A nanobody against the antirestriction protein ArdA

The chosen site on ArdA from Paenibacillus flagellatus mixes aromatic rings and aliphatic groups with acidic side chains, across helical, strand and loop segments. A binder has to cover the nonpolar surfaces without leaving the neighbouring carboxylates and backbone groups short of partners once water is displaced.

The target sequence was: MVEIKVYISNLAKYNDGELVGDWITLPTDSEILESFIEKILGEDDEYAIHDYEAFFSIYEFDNPYKLNELLQQLKSYDSRLIQSLFYNLSSLEDVLRVLGSGEYSCYYDMESMQDVGL

The starting nanobody, of 121 residues, was: QVQLVESGGGLVQAGGSLRLSCAASGFTSNRLYMAWYRQAPGKEREWVAAILTGIGVIRYADSVKGRFTISRDNAKNTVYLQMNSLKPEDTAVYYCNVKELDPSRRSEDYWGQGTQVTVSA

Predicted starting complex, target first:
């Protein structure tokens, strides 16, 4: 099962020199993610991702809801398969597309082929 | 034991430059929020600049944008503040602030002792 961690910050507070935010593990229930972000924002309306622990790059203005949605769809698959596919595809959307199609037997062999092609 | 040591303060004429350093030791994580604050006599402490080491996000207070540059030497856990085009209004004690961003631990807030910057007209 693939899990990542992101640090979500209140951007208005950060731009005024105050670090207001916290870590959350994804995937999680969408209602939990929404409540978590609402708590960080209070009366403000902008957030950003300011740190992360993941096997792929995450950028400041990436959408944590979209990340959560993609990871929810990936959670039933083996984490080694997901990471192997990501190594070759470099896109979670493409990883999910390949997993959904069932064409990943070729990519499953690529864990072995990484020793050959690089 | 965490320690923060600021240096590089001094007396300078308006329009001049100074470079502050904050040497951090005793941290076990390289996931740090590192910031500079300043406090003039009789005034509240105000934030100046910050850097997050993860994504590398840098932010500046409006009053210093374009004049000050924050940077970090990750190998030495040292943060710098390059201050150019200094104004008398920049006169203050400058403090280094560090927080560890570790998802497995509570964030703790660490402060240096401060370094004086005086800008004469």
């Amino acid at each position: 099962m693939v899990e990542i961690k992101v640090y979500i910050s209140n951007l208005a507070k950060y731009n005024d020199g105050e670090l207001v935010g916290d870590w959350i593990t994804l995937p999680t229930d969408s209602e939990i993610l929404e409540s978590f972000i609402e708590k960080i924002l209070g009366e403000d309306d902008e957030y950003a991702i300011h740190d992360y622990e993941a096997f792929f790059s995450i950028y400041e203005f990436d959408n944590p809801y979209k990340l959560n949605e993609l990871l929810q769809q990936l959670k039933s698959y083996d984490s080694r398969l997901i990471q192997s596919l990501f190594y070759n595809l470099s896109s979670l959307e493409d990883v999910l597309r390949v997993l959904g199609s069932g064409e990943y037997s070729c990519y499953y062999d690529m864990e072995s082929m990484q020793d050959v092609g690089l | 034991q965490v320690q923060l040591v600021e240096s590089g303060g001094g007396l300078v004429q308006a329009g001049g430059s100074l470079r502050l350093s904050c040497a951090a030791s005793g941290f076990t994580s390289n996931r740090l929020y590192m910031a500079w604050y300043r406090q003039a006599p009789g005034k509240e402490r105000e934030w100046v600049a910050a850097i997050l080491t993860g994504i590398g996000v840098i932010r500046y207070a409006d009053s210093v944008k374009g004049r000050f540059t924050i940077s970090r030497d990750n190998a030495k856990n040292t943060v710098y503040l390059q201050m150019n085009s200094l104004k008398p209004e920049d006169t203050a004690v400058y403090y280094c602030n560090v927080k560890e961003l570790d998802p497995s631990r509570r964030s703790e807030d660490y402060w240096g002792q401060g370094t004086q910057v005086t800008v004469s007209a």

Numbering runs sequentially along each chain and follows no antibody scheme. All structures and binding effects described here were computed, and none was measured. Each candidate was made from, and compared with, the best design so far, called the reference.

The first candidate, Y33W in CDR1, ranked lower than the starting design. Binder Tyr33 had rested against target Tyr14 and Leu19 and hydrogen-bonded to the backbone of target Gly17. Tryptophan is larger and lacks the hydroxyl, so it may have fitted poorly, but the model gave no reliable placement to check.

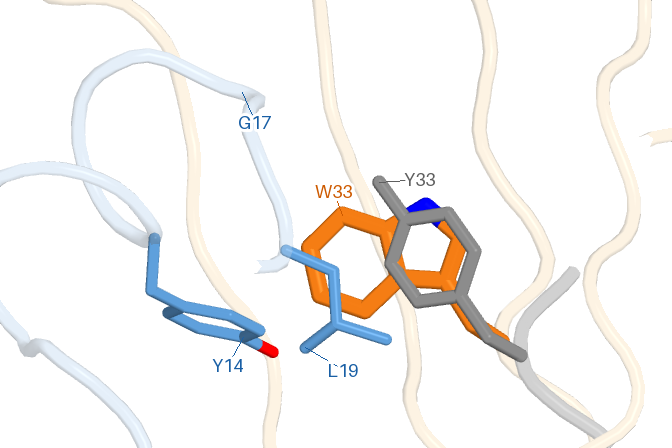
Y33W beside target Tyr14, Gly17 and Leu19, with the old side chain gray, the new one orange and target residues blue, as in all close-ups. Here and below, any dashes link polar atoms that lie close in one sampled model; the text counts only contacts that most of the models share.

R31V+I55R lowered the predicted affinity. In CDR1, Arg31 had formed salt bridges with target Asp51 and Glu53, while in CDR2, Ile55 had lain against target Ile49 through Tyr52 and Glu60. The pair removed a charge from an acidic patch and replaced a nonpolar contact with a charged group. The resulting pose was uncertain, and neither change could be singled out.

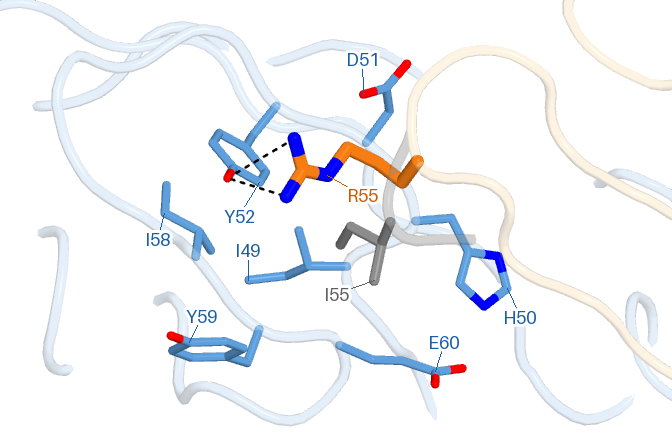
I55R with target Ile49 through Tyr52 and Ile58 through Glu60.

I51Y, in CDR2, ranked higher and became the reference. Both side chains only grazed target Tyr14, and binder Val57 lost its contact with target Glu60, so the contacts did not explain the gain.

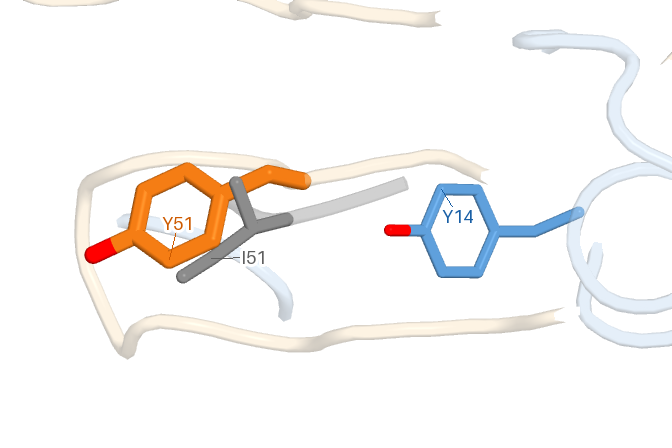
I51Y near target Tyr14.

Y33K+A50F was predicted to be severely damaging. Binder Tyr33 and Ala50, in CDR2, had both touched target Tyr14. Lysine gave up an aromatic face and phenylalanine added bulk where a methyl group had sat. Either could have upset the fit around that ring, but no dependable pose emerged.

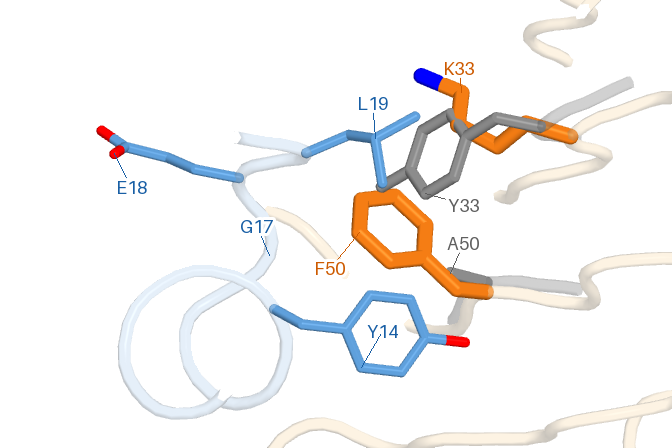
Y33K+A50F with target Tyr14, Gly17, Glu18 and Leu19.

With R31H, predicted affinity was much higher, and this candidate became the reference. Histidine replaced arginine's salt bridges to target Asp51 and Glu53 with hydrogen bonds, and lay against both residues and target Trp23. The bond to the backbone of target Tyr52 disappeared, while binder Ile55 picked up contacts with target Ile49 and Tyr59. A compact polar ring apparently suited this spot better than a long cation, despite the nearby acids.

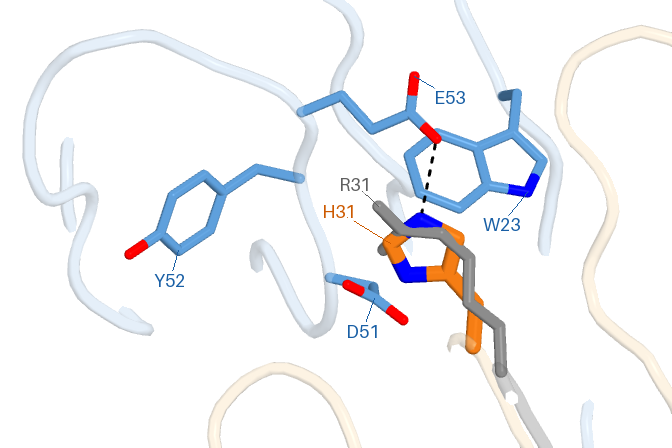
R31H among target Trp23, Asp51, Tyr52 and Glu53.

Y51I+I55M ranked higher and was carried forward. Binder position 51 returned to isoleucine, still scarcely reaching target Tyr14. Met55 kept the contacts with target Ile49, His50, Tyr52, Tyr59 and Glu60 and added target Asp51, although a backbone hydrogen bond to target His50 was lost, as was the packing of binder His31 against target Glu53. Flexible methionine may have followed this uneven surface better, but it was not tested alone.

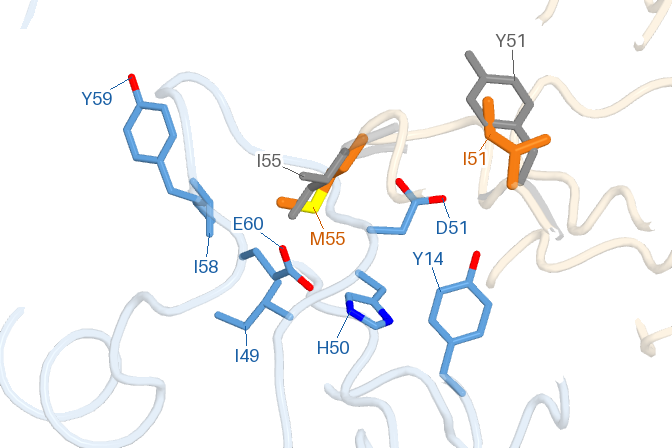
Y51I+I55M with target Tyr14, Ile49 through Asp51 and Ile58 through Glu60.

L101G, in CDR3, ranked far lower. Leucine had covered target Tyr7 and Leu19, whereas glycine merely brushed target Trp23. Binder Lys99 now touched target Leu19, but binder Ala50 and Leu52 lost interactions with target Tyr14. Removing the side chain probably uncovered a hydrophobic patch and loosened the neighbouring interface.

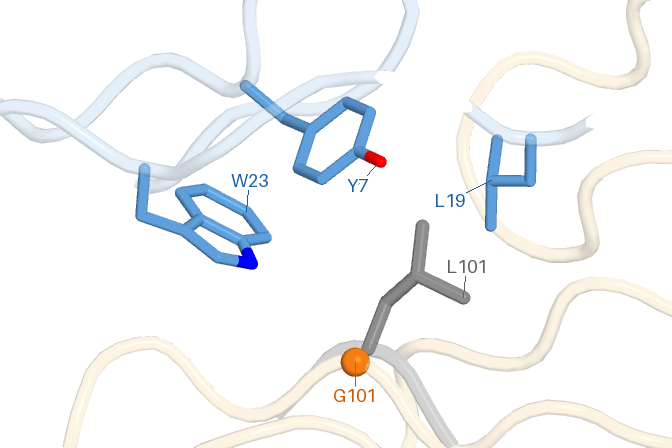
L101G with target Tyr7, Leu19 and Trp23.

Predicted affinity fell with R59N, in CDR2. Arginine had leaned on target Tyr14 and Asn15, hydrogen-bonded to the latter and formed a salt bridge with target Glu60. Asparagine still touched the tyrosine and bonded to target Asn15, including its backbone, but the salt bridge was gone. Binder Ala50 and Leu52 again lost interactions with target Tyr14. A short neutral amide seemed only a partial substitute.

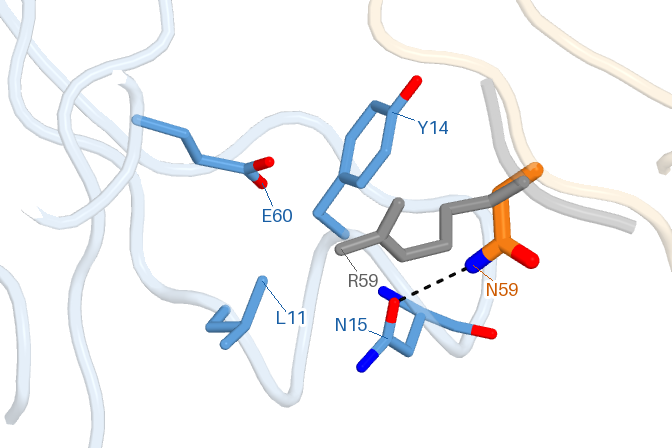
R59N with target Leu11, Tyr14, Asn15 and Glu60.

V57Y+L101V ranked well below the reference. In CDR2, Tyr57 kept the backbone hydrogen bond to target Tyr14 and added one to the backbone of target Glu60, but lost valine's packing against that tyrosine. Binder Val101 made a backbone hydrogen bond to target Trp23 while leaving target Tyr7 and Leu19. The new bonds apparently did not repay the lost packing, though each change's share was unknown.

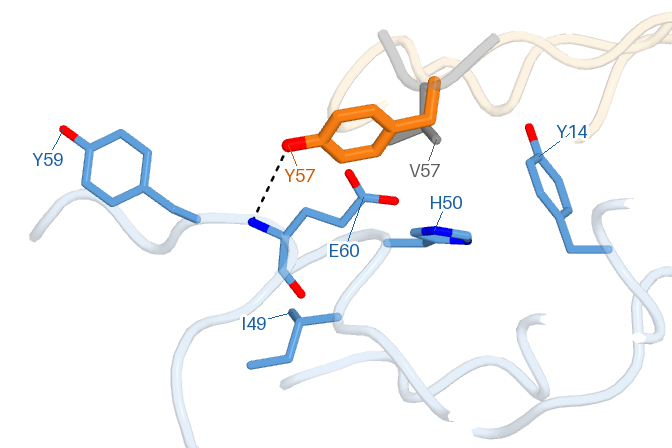
V57Y with target Tyr14, Ile49, His50, Tyr59 and Glu60.

R59L was predicted to be strongly damaging. Leucine stayed against target Tyr14 and Asn15 but made neither the hydrogen bond nor the salt bridge. Binder Tyr33 lost its bond to target Gly17, and binder Ala50 and Leu52 lost interactions with target Tyr14. Read alongside asparagine, this suggested that hydrogen bonding preserved some of arginine's value and packing alone much less.

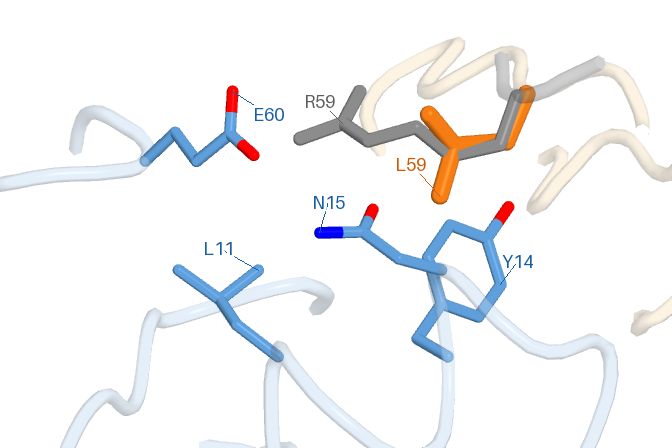
R59L with target Leu11, Tyr14, Asn15 and Glu60.

M55H+R59H gave a much lower predicted affinity and no trustworthy pose. Histidine is less pliable than methionine, and shorter than arginine and usually uncharged. Both the broad contact of binder Met55 and the salt bridge to target Glu60 were therefore at risk, but their effects could not be separated.

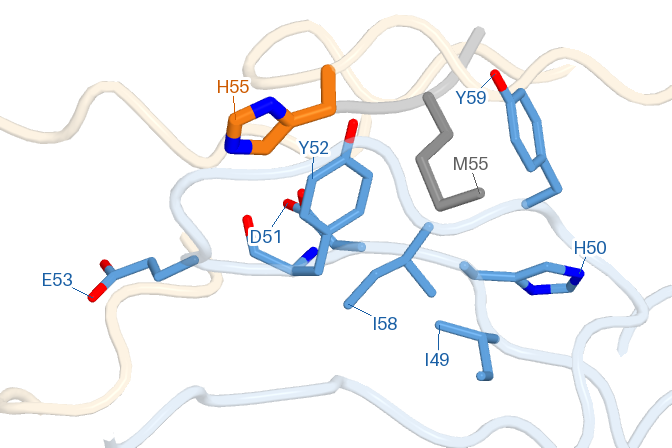
M55H with target Ile49 through Glu53, Ile58 and Tyr59.

D102E, in CDR3, was predicted to be tolerated, and the reference stayed. Either acid only skimmed target Trp23, so an extra methylene presumably had little to alter.

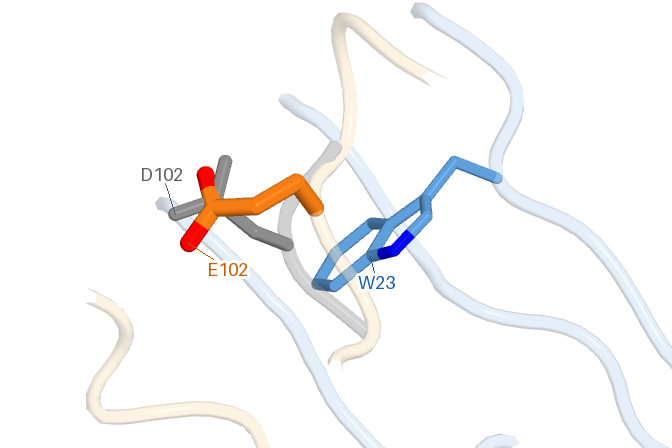
D102E near target Trp23.

G54F+S104T ranked higher and became the reference. In CDR2, Gly54 had hardly reached target Asp51, whereas phenylalanine settled against target Asp51 and Tyr52. In CDR3, neither serine nor threonine at position 104 made lasting contact. The added ring was the likelier source of the gain, although no candidate isolated it.

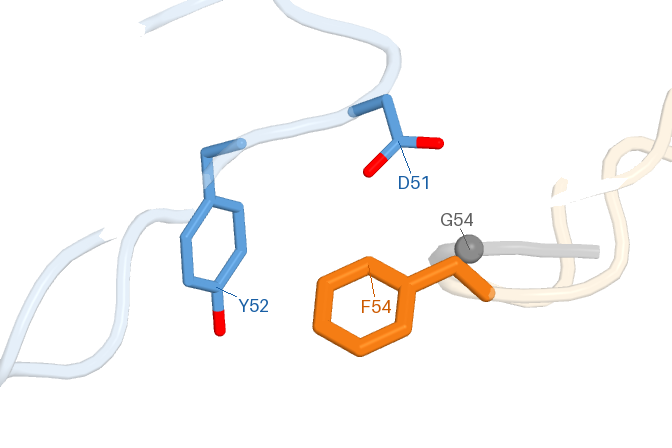
G54F with target Asp51 and Tyr52.

L52Y+M55L, both in CDR2, sharply lowered predicted affinity. Binder Tyr52 kept leucine's packing on target Tyr14 and His50, reached target Tyr7 and Leu19 and hydrogen-bonded to target Ser9, but lost the backbone bond to target Tyr14. Binder Leu55 retained only target His50 and Tyr52. Elsewhere, binder Leu101 left target Leu19, and binder Tyr37 took over from Tyr33 in bonding to target Gly17. Crowding by the new ring, reduced coverage at position 55, or both may have been responsible.

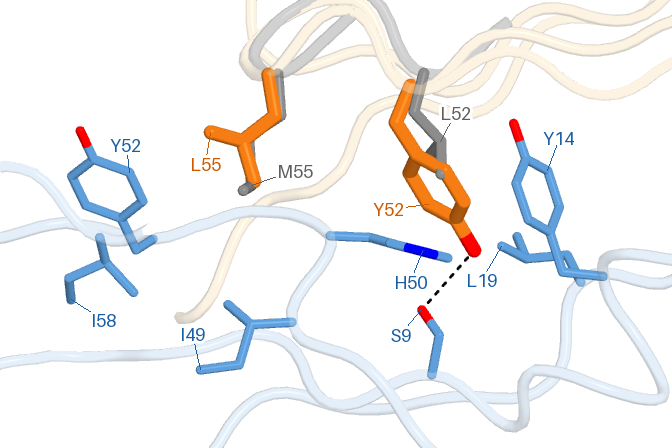
L52Y+M55L with target Ser9, Tyr14, Leu19, Ile49, His50, Tyr52 and Ile58.

P103S, in CDR3, ranked about level with the reference and was not kept. Proline had lain against target Lys5, Trp23 and Glu53. Serine still touched the tryptophan and hydrogen-bonded to the charged pair, apparently an even exchange of packing for polar contact.

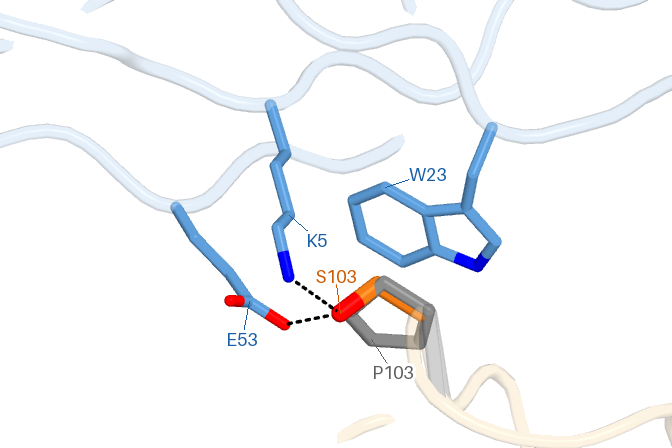
P103S with target Lys5, Trp23 and Glu53.

M55F ranked lower. Phenylalanine retained most of methionine's partners but not target Asp51. Binder Val57 also came away from target His50 and Glu60, and framework Trp47 from target Asn15. The rigid ring may have displaced its neighbours, suggesting that shape mattered here as well as hydrophobicity.

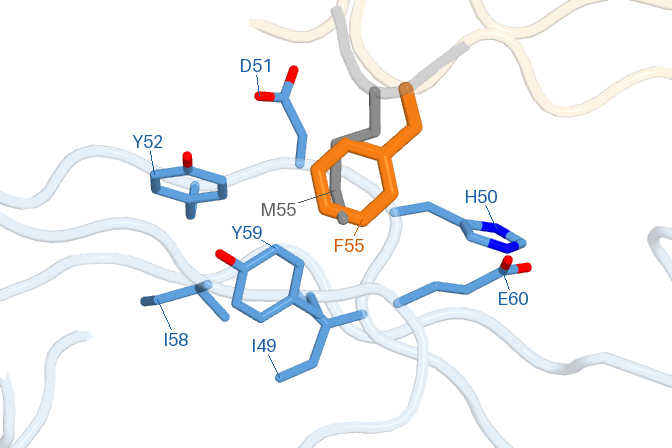
M55F with target Ile49 through Tyr52 and Ile58 through Glu60.

F54Y left predicted affinity about the same, and binder Phe54 was retained. Both rings lay against target Asp51 and Tyr52, and the hydroxyl added no evident interaction.

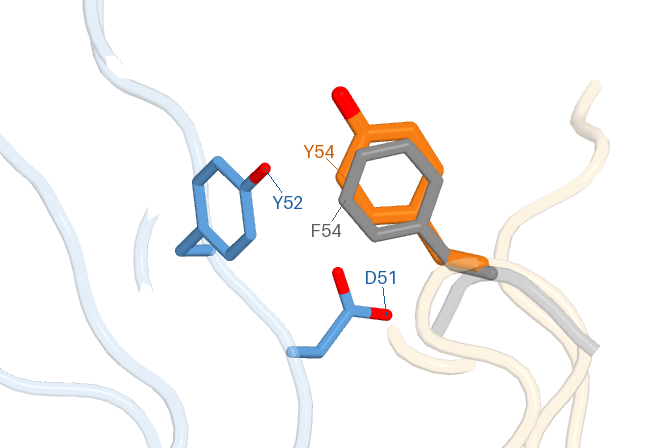
F54Y with target Asp51 and Tyr52.

The best design overall carried R31H+G54F+I55M+S104T. It ranked far higher than the start, and its interface was predicted with confidence.

Its sequence was: QVQLVESGGGLVQAGGSLRLSCAASGFTSNHLYMAWYRQAPGKEREWVAAILTFMGVIRYADSVKGRFTISRDNAKNTVYLQMNSLKPEDTAVYYCNVKELDPTRRSEDYWGQGTQVTVSA

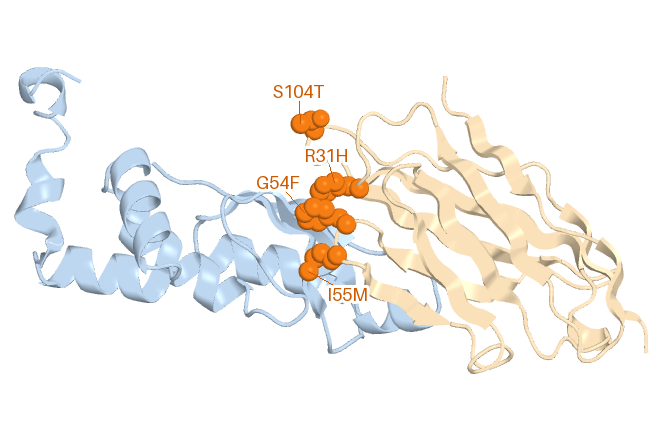
The final complex, with the target pale blue, the binder pale orange and side chains that differ from the start as orange spheres.

The predictions favored a close fit around target Tyr14, supplied by binder Tyr33, Ala50, Leu52, Val57 and Arg59, with framework Trp47 covering target Asn15 through Gly17. Every candidate that enlarged binder position 33, 50, 52 or 57 ranked lower, though only Y33W did so as a single change. Binder position 59 did best with arginine, which could engage both target Asn15 and Glu60, and position 101 with leucine over target Tyr7 and Leu19.

Along the target strand bearing Asp51, the predictions favored histidine at binder position 31, flexible methionine at 55 and probably an aromatic ring at 54, where phenylalanine and tyrosine did equally well. Binder positions 102 and 103 tolerated the substitutions tried. The changes to avoid were removing the charge at binder position 59, stripping the side chain from 101, and placing a rigid ring at 55 or extra bulk beside target Tyr14.